# Editing a minibinder against a bacterial DUF86 protein

The target was a bacterial DUF86 domain-containing protein, and the starting design was an 89-residue minibinder.

Target sequence: MTIDRDRTLANHILDAADAIELFVSELSIVEFAENDLVKSAVVKKFEIIGEAANKLSSSFKEAHSQIPWKDIIGMRNFLIHDYTGIDYEGVWNTIEIHLPRLKDDLEALRYTEEDKLNFS

Starting binder sequence: QLFRFRLNGRYFPAPATRESIRSEDDLRAFFESGDYRRFFDEALRRLEEAGNERGLKFVPRFLPLFQRQALSGNFEDLFEDLQFFLAIA

The two are predicted to dock like this:
Amino acid sequence: MTIDRDRTLANHILDAADAIELFVSELSIVEFAENDLVKSAVVKKFEIIGEAANKLSSSFKEAHSQIPWKDIIGMRNFLIHDYTGIDYEGVWNTIEIHLPRLKDDLEALRYTEEDKLNFS
Amino acid sequence: QLFRFRLNGRYFPAPATRESIRSEDDLRAFFESGDYRRFFDEALRRLEEAGNERGLKFVPRFLPLFQRQALSGNFEDLFEDLQFFLAIA
């Protein structure tokens, strides 16, 4: 396991969060609810976030204990029900309230162009 | 072999240095070479021909996301998000 694994996973979380904000930009909650393509794309991004969060090391999660990792890992299951489909109101609230906080907490970990020059 | 991106019934030219994008490695080369600029210029041209004002608005907004994903080494997600961008444009 490389020394960059946790930072790479954090960057994948950040990339997925950025994509969600872009996908829903300029949509109202009503427009979101009516758009199956965007809803499906957003759900896939939450799956990516949950999977990446689950793979983070225990030491990384302890170092970032202000982040509610259990909630983030379980977020897909909370938002997607086998029998009722996508909870689009719950998804919308997560995007507006929780996603910006997650991004702020991980922002310092973003790779930079200087980091790319040192990639092996 | 000349291979063209085709989405929503439209053709897109292959990148200048590659005839197709079939893998994450192809996508990495596509972004690292700068060939993606020709691809996005052509996408804008076709969106303009179709009168797709929404698509014309989204190219400048999605390109930074794709560049960030390339920087993160996140080419699997980049490939999927490129497909999503083309579908909504």

The target's site was mostly helical. A nonpolar patch (A19, L22, F23, L37, V38, A41) was bordered by acidic D15, D18 and E26 and basic K44 and K45, with a further stretch from R110 to K116. The binder met it mainly through its third and fourth helices.

All structures and effects described here were computed from predicted interfaces, not measured. Each step applied several binder edits together to the running best, so none was tested alone.

## Step 1: S72F/N74H/D81E

Scoring S72F/N74H/D81E suggested much poorer binding, and the starting design was kept. Binder S72 had hydrogen-bonded to target D15, N74 had rested on target H12, and D81 had met target F23 and formed a salt bridge with K45. The variant could not be placed reliably, but phenylalanine cannot supply serine's side-chain hydrogen bond, which may have contributed.

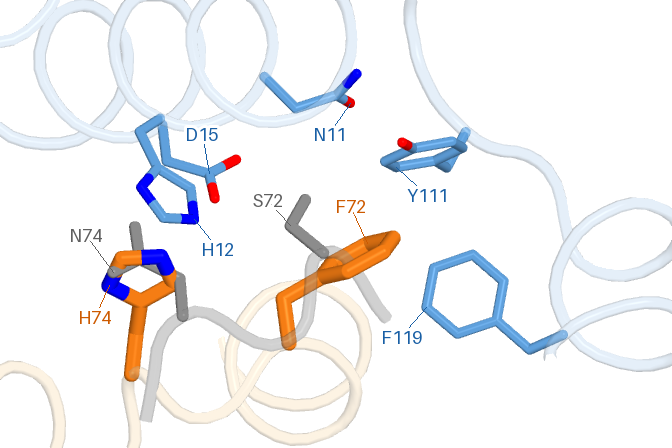
S72F and N74H laid onto the earlier pose near target N11, H12 and D15, with old side chains gray, new ones orange and target residues blue. Throughout, dashed lines are the polar contacts of just the one model drawn; the text follows the consensus of the predictions, so the two can differ.

## Step 2: F62S/R68I/L71T

The predicted verdict on F62S/R68I/L71T was strongly destabilizing for binding. Binder F62 had covered target L22 and F23, R68 had hydrogen-bonded to the target's Y111 backbone, and L71 had lain against target T112, E113 and K116. No dependable complex emerged, plausibly because nonpolar surface and a hydrogen-bond donor were removed together.

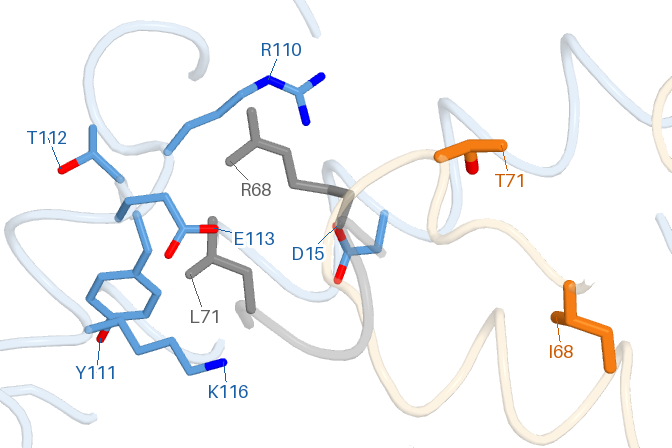
L71T and R68I laid onto the earlier pose beside target R110, Y111, T112 and K116.

## Step 3: E24P/L71A/S72D

E24P/L71A/S72D was expected to lower affinity. Binder position 24 had no lasting target contact before or after. A71 only grazed target K116, and D72 replaced the hydrogen bond to target D15 with a nearby like charge. Binder R68 gained a salt bridge to target D18 but lost its bond to Y111, and binder E80 lost its bridge to target K44. Reduced packing at position 71 was one possible cause.

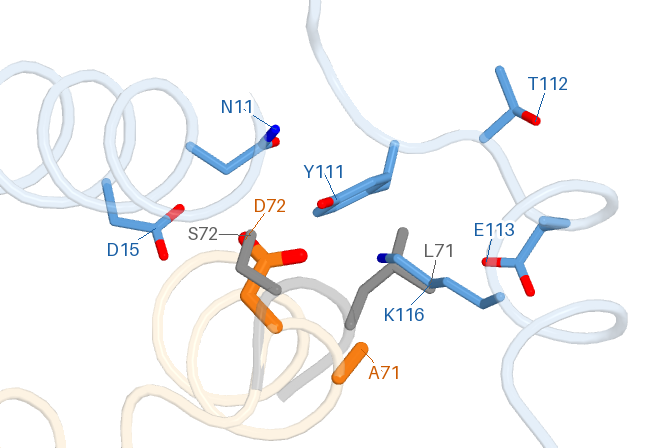
S72D and L71A near target N11, D15, T112 and K116.

## Step 4: F58M/R61W/L65A

In predicted binding, F58M/R61W/L65A fell far behind the running best. Binder F58 had made no consistent contact, but R61 had touched target L22, hydrogen-bonded to S25 and paired with E26, while L65 had covered target D18, A19 and L22. The variant's position was uncertain. Tryptophan cannot form the salt bridge, and alanine probably left a gap.

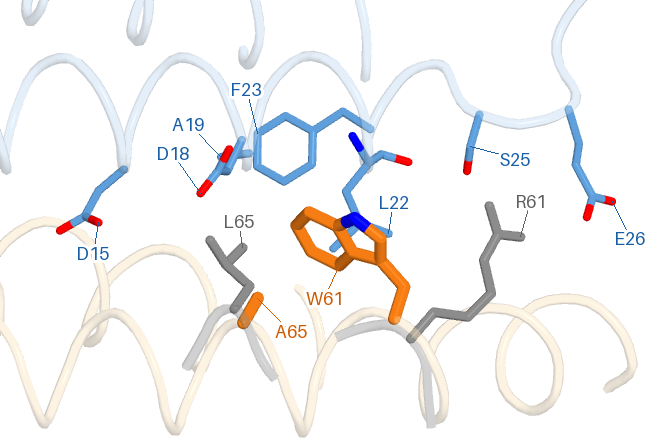
R61W and L65A laid onto the earlier pose near target A19, L22, S25 and E26.

## Step 5: R61F/F62D/F84Y

Scoring R61F/F62D/F84Y pointed to much weaker binding, with no reliable docking. Binder F84 had sat among target F23, L37, V38 and A41. The edits brought a hydroxyl to that pocket and a carboxylate toward target L22 and F23, both likely costly to bury, while removing the polar contacts of binder R61.

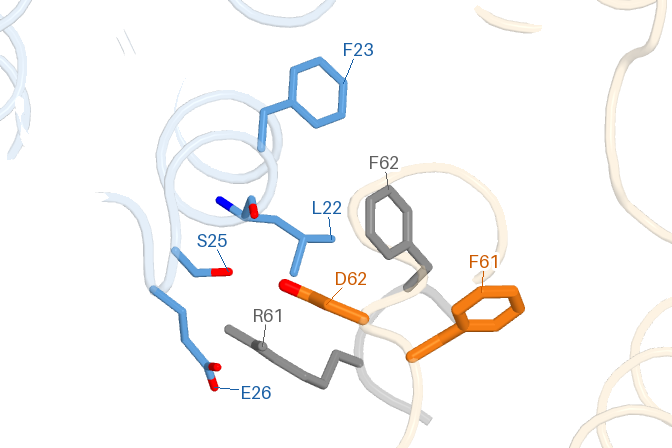
R61F and F62D laid onto the earlier pose near target L22, F23, S25 and E26.

## Step 6: F62R/Q69N/L71E

F62R/Q69N/L71E was judged, in prediction, to destabilize binding severely, and no clear arrangement resulted. Binder Q69, which had rested on target D15, was shortened, and the nonpolar F62 and L71 both became charged. The target's L22 and F23 presumably suited a positive charge no better than a negative one.

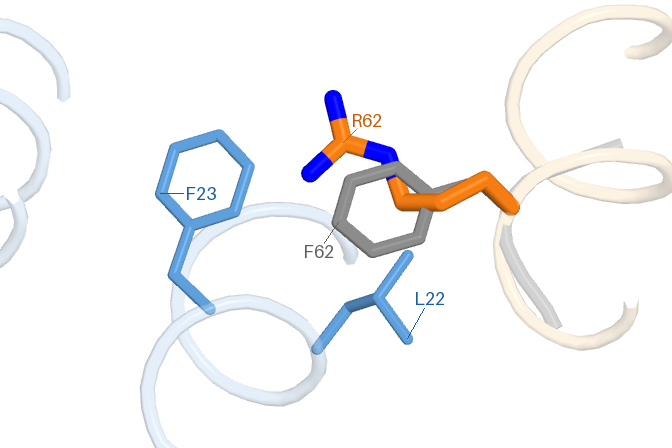
F62R laid onto the earlier pose beside target L22 and F23.

## Step 7: R61T/L71W/N74Y

R61T/L71W/N74Y was expected to reduce affinity sharply. Threonine was probably too short to reach target S25 and E26 as binder R61 had, and the new rings may have crowded target K116 and H12. Without a trustworthy model of the complex, these remained conjectures.

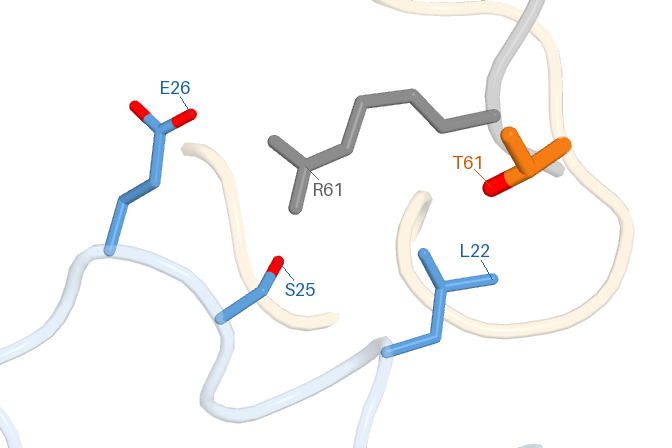
R61T laid onto the earlier pose near target L22, S25 and E26.

## Step 8: K57F/F62L/D81E

For predicted binding, K57F/F62L/D81E was a large setback, and the pose was unresolved. The binder gave up the charge that had paired K57 with target E26, lost the ring over target L22 and F23, and lengthened the acid facing target K45. Keeping position 62 nonpolar and position 81 acidic was not enough in this combination.

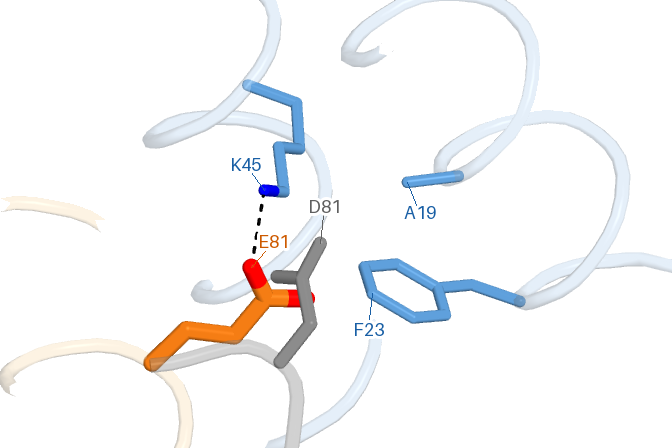
D81E near target A19, F23 and K45.

## Step 9: F62I/L71Y/E80S

Scoring F62I/L71Y/E80S indicated far poorer binding, with no credible placement. Serine could not keep binder E80's salt bridge to target K44. Branched isoleucine may also have fitted target L22 and F23 less well than a flat ring, and tyrosine added bulk near target K116.

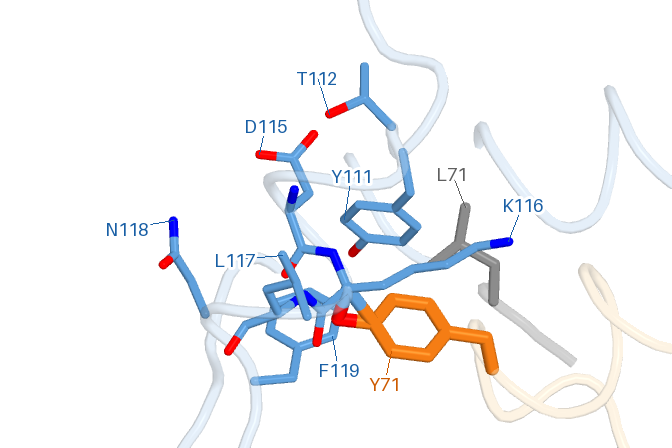
L71Y near target Y111, T112, K116 and F119.

## Step 10: Q67E/S72D/E80D

The predicted verdict on Q67E/S72D/E80D was stabilizing for binding, and it became the running best. Binder position 67 stayed without a regular contact, and the shorter D80 kept the salt bridge to target K44. Binder D72 gave up serine's hydrogen bond to target D15 but packed against N11 and D15 and bonded to H12 through backbone.

These contacts may have offset the like charge of target D15. S72D had also appeared in step 3, without them and with a worse prediction, so its effect seemed to depend on the accompanying edits.

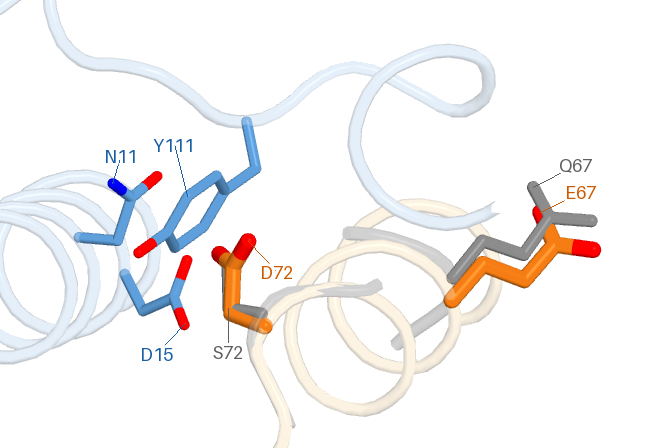
S72D and Q67E with target N11, D15 and Y111.

## Step 11: R68Q/Q69L/D81M

R68Q/Q69L/D81M was expected to lower affinity greatly. Binder Q68 only brushed target D15 and Y111, losing arginine's hydrogen bond, while L69 still rested on target D15. Binder M81 traded the salt bridge with target K45 for packing on A19 and F23.

Elsewhere, binder D77 paired with target K45, F3 reached target V38, and R54 bonded to the target's E26 backbone. These gains apparently did not compensate, as binder L65 also left target L22 and D72 left target N11.

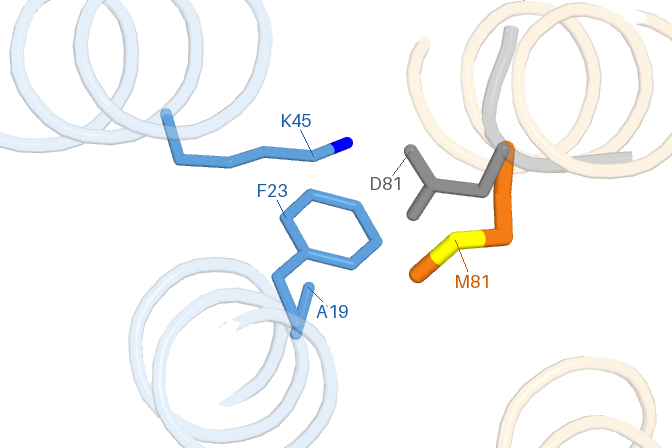
D81M beside target A19, F23 and K45.

## Step 12: L65Y/R68Y/L71Q

L65Y/R68Y/L71Q was a long way behind the running best in predicted binding, and its docking was uncertain. Tyrosine may have been too large for binder L65's place over target D18, A19 and L22. The edits also replaced the arginine bonded to target Y111 and the leucine that packed on target K116 and by then had a backbone hydrogen bond with it.

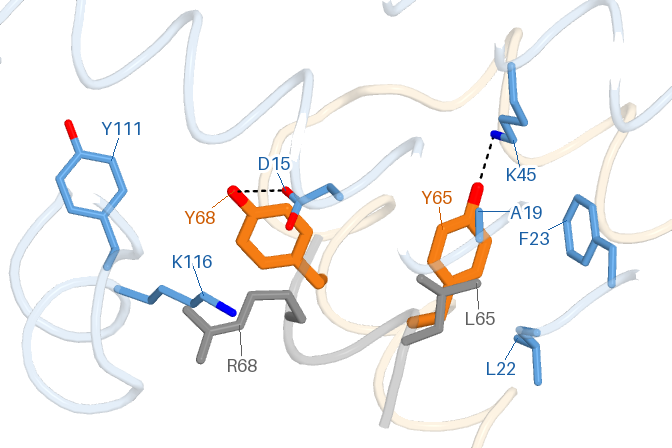
L65Y and R68Y among target D15, A19, L22 and Y111.

## Step 13: R68S/D81E/F84I

Scoring R68S/D81E/F84I suggested much weaker binding, without a settled pose. Serine removed binder R68's like charge near target R110, but probably also its reach to Y111. Glutamate again lengthened the partner of target K45, and isoleucine may have underfilled the pocket around target F23 and V38.

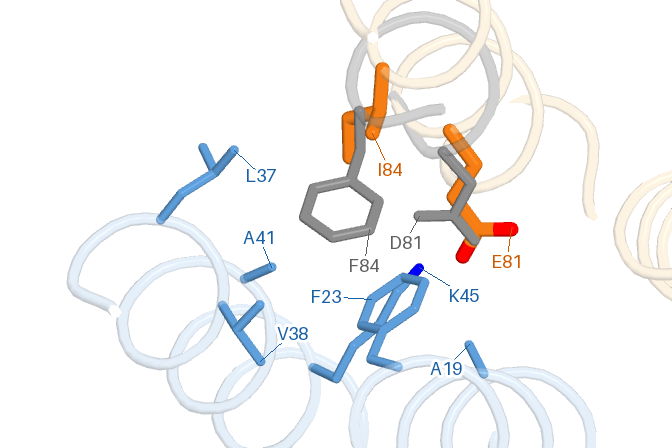
F84I and D81E laid onto the earlier pose near target F23, V38, A41 and K45.

## Step 14: F62M/L71Q/F84L

F62M/L71Q/F84L was predicted to be strongly destabilizing for binding, and no reliable complex was found. Both binder rings against target F23 became nonaromatic, and the residue on target K116 became polar. The result hinted that the nonpolar patch needed shape as well as hydrophobicity, although L71Q could have contributed.

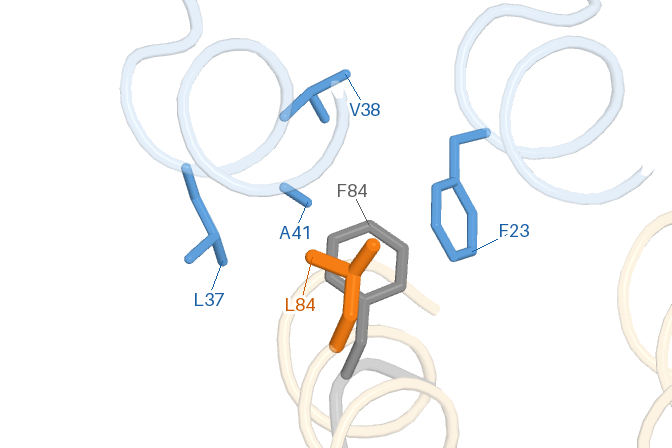
L71Q's companion edit F84L among target F23, L37, V38 and A41.

## Step 15: R38A/F66L/A89Q

R38A/F66L/A89Q was expected to raise affinity and was carried forward. None of these binder positions contacted the target consistently, before or after. Binder F58 and D81 gained packing on target F23, and A87 on target L37, while binder F62 left target F23 and L65 left target L22. The helices may have settled differently, but the contacts did not clearly explain the gain.

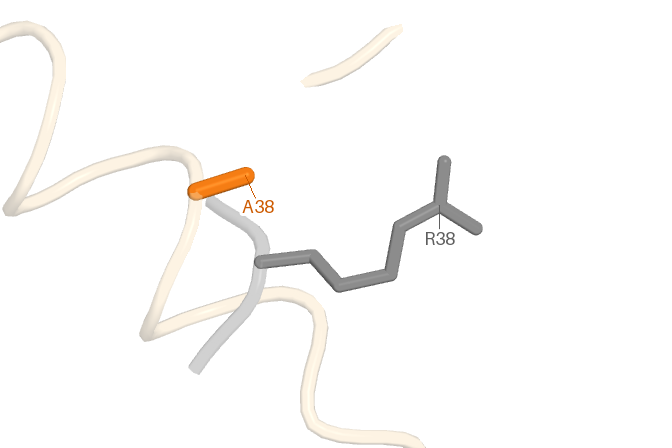
R38A, with no target residue close enough to be drawn.

## Step 16: D81W/F84V/I88F

In terms of predicted binding, D81W/F84V/I88F was a major loss, with no convincing pose. Tryptophan removed the binder's charge opposite target K45, valine shrank the side chain in the target's F23 pocket, and phenylalanine enlarged the one on target L37. Bulk on neighboring helical turns apparently could not substitute for the original fit.

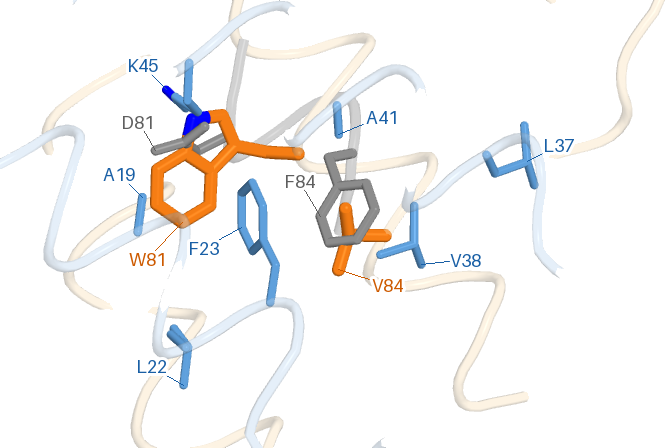
D81W and F84V near target F23, L37, V38 and K45.

## Step 17: F58M/R61Y/D72Y

Scoring F58M/R61Y/D72Y pointed to far poorer binding. Binder M58 and Y61 both still touched target L22, but lost the packing on F23 and the hydrogen bond to S25, respectively. Binder Y72 left target N11, H12 and D15 for Y111 and F119.

Binder L7 gained target S40, A41 and K44, whereas L65 lost target D18, and L71 lost target E113 and its bond to K116. This suggested a shift into a less favorable fit.

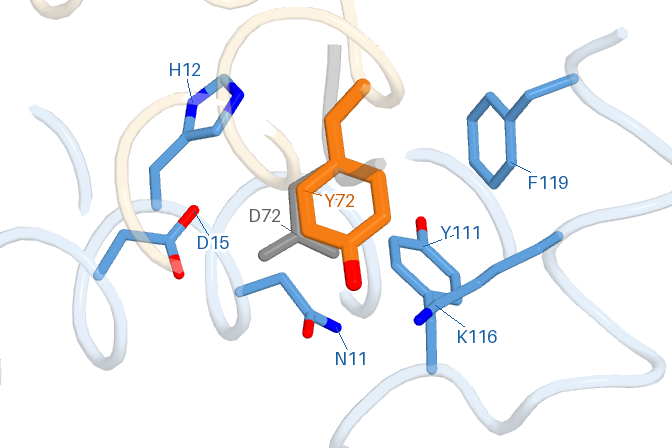
D72Y among target N11, H12, D15, Y111 and F119.

## Step 18: R61K/Q69W/I88L

The computed verdict on R61K/Q69W/I88L was severely destabilizing for binding, and the variant's placement was unclear. Lysine kept the charge but not the guanidinium group of binder R61, which had bonded to target S25, and I88L reshaped the contact with target L37. Tryptophan, the largest change, may have crowded target D15.

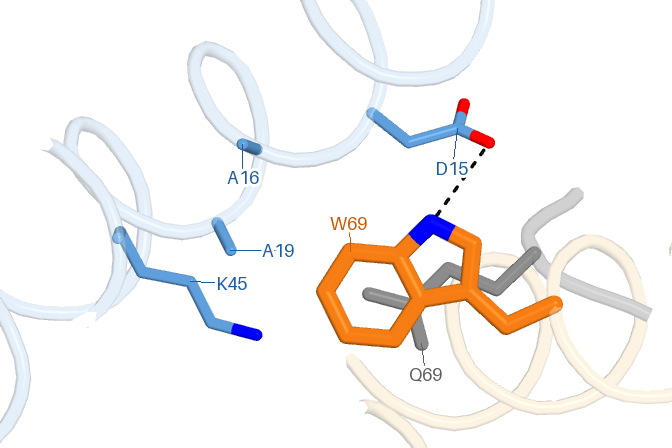
Q69W near target D15, A16, A19 and K45.

## Step 19: R18A/K57R/D81N

R18A/K57R/D81N was expected to raise affinity and became the running best. Binder position 18 had no persistent contact in either form. Binder K57 had by then lost its hold on target E26, and the longer arginine restored both packing and the salt bridge.

Binder N81 hydrogen-bonded to target K45, giving up aspartate's salt bridge and its contact with F23, while binder D77 took over the bridge. Binder D72 stopped packing on target D15. The gain may have come from engaging target E26 while K45 stayed paired.

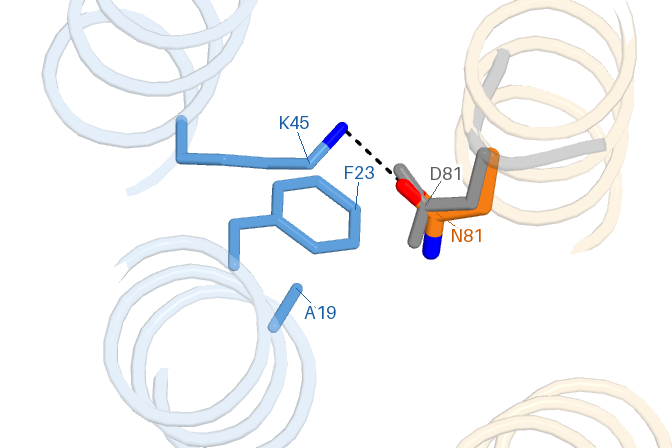
D81N beside target A19, F23 and K45.

## The final design

The overall best carried R18A/R38A/K57R/F66L/Q67E/S72D/E80D/D81N/A89Q, from steps 10, 15 and 19. It was predicted to bind far better than the start, with a confidently modelled interface.

Final binder sequence: QLFRFRLNGRYFPAPATAESIRSEDDLRAFFESGDYRAFFDEALRRLEEAGNERGLRFVPRFLPLLERQALDGNFEDLFDNLQFFLAIQ

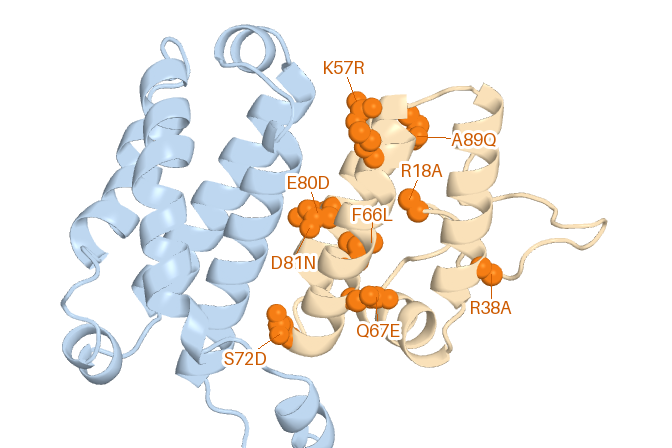
The final complex, with the target pale blue, the binder pale orange and side chains that differ from the start as orange spheres.

## What this target wants from a binder

The predictions favored a closely fitted nonpolar center. Binder F58 covered target L22 and F23, F62 covered L22, and F84 sat against F23, V38 and A41. Binder L65 lay over target D18 and A19, A87 on target L37, and L71 on target K116. Every variant that replaced binder F58, F62, L65, L71 or F84 fared worse, although always alongside other edits.

Around that center, the predictions favored complementary polar side chains: binder R57 for target E26, R61 for S25, D80 for K44, and D77 with N81 for K45. Near target N11, H12 and D15, they favored modestly sized polar residues, here binder Q69, D72 and N74. Binder D72 and R68 both stayed despite nearby like charges, and no variant replacing R68 improved the prediction.

The changes to avoid, on these predictions, were charges or smaller side chains in place of the central rings, large aromatics at binder positions 61, 69, 72, 74 and 81, and removing a partner for a charged target residue without a replacement. The favored combinations left the central side chains intact and joined small polar changes at the rim with edits outside the contact surface, or used the latter alone.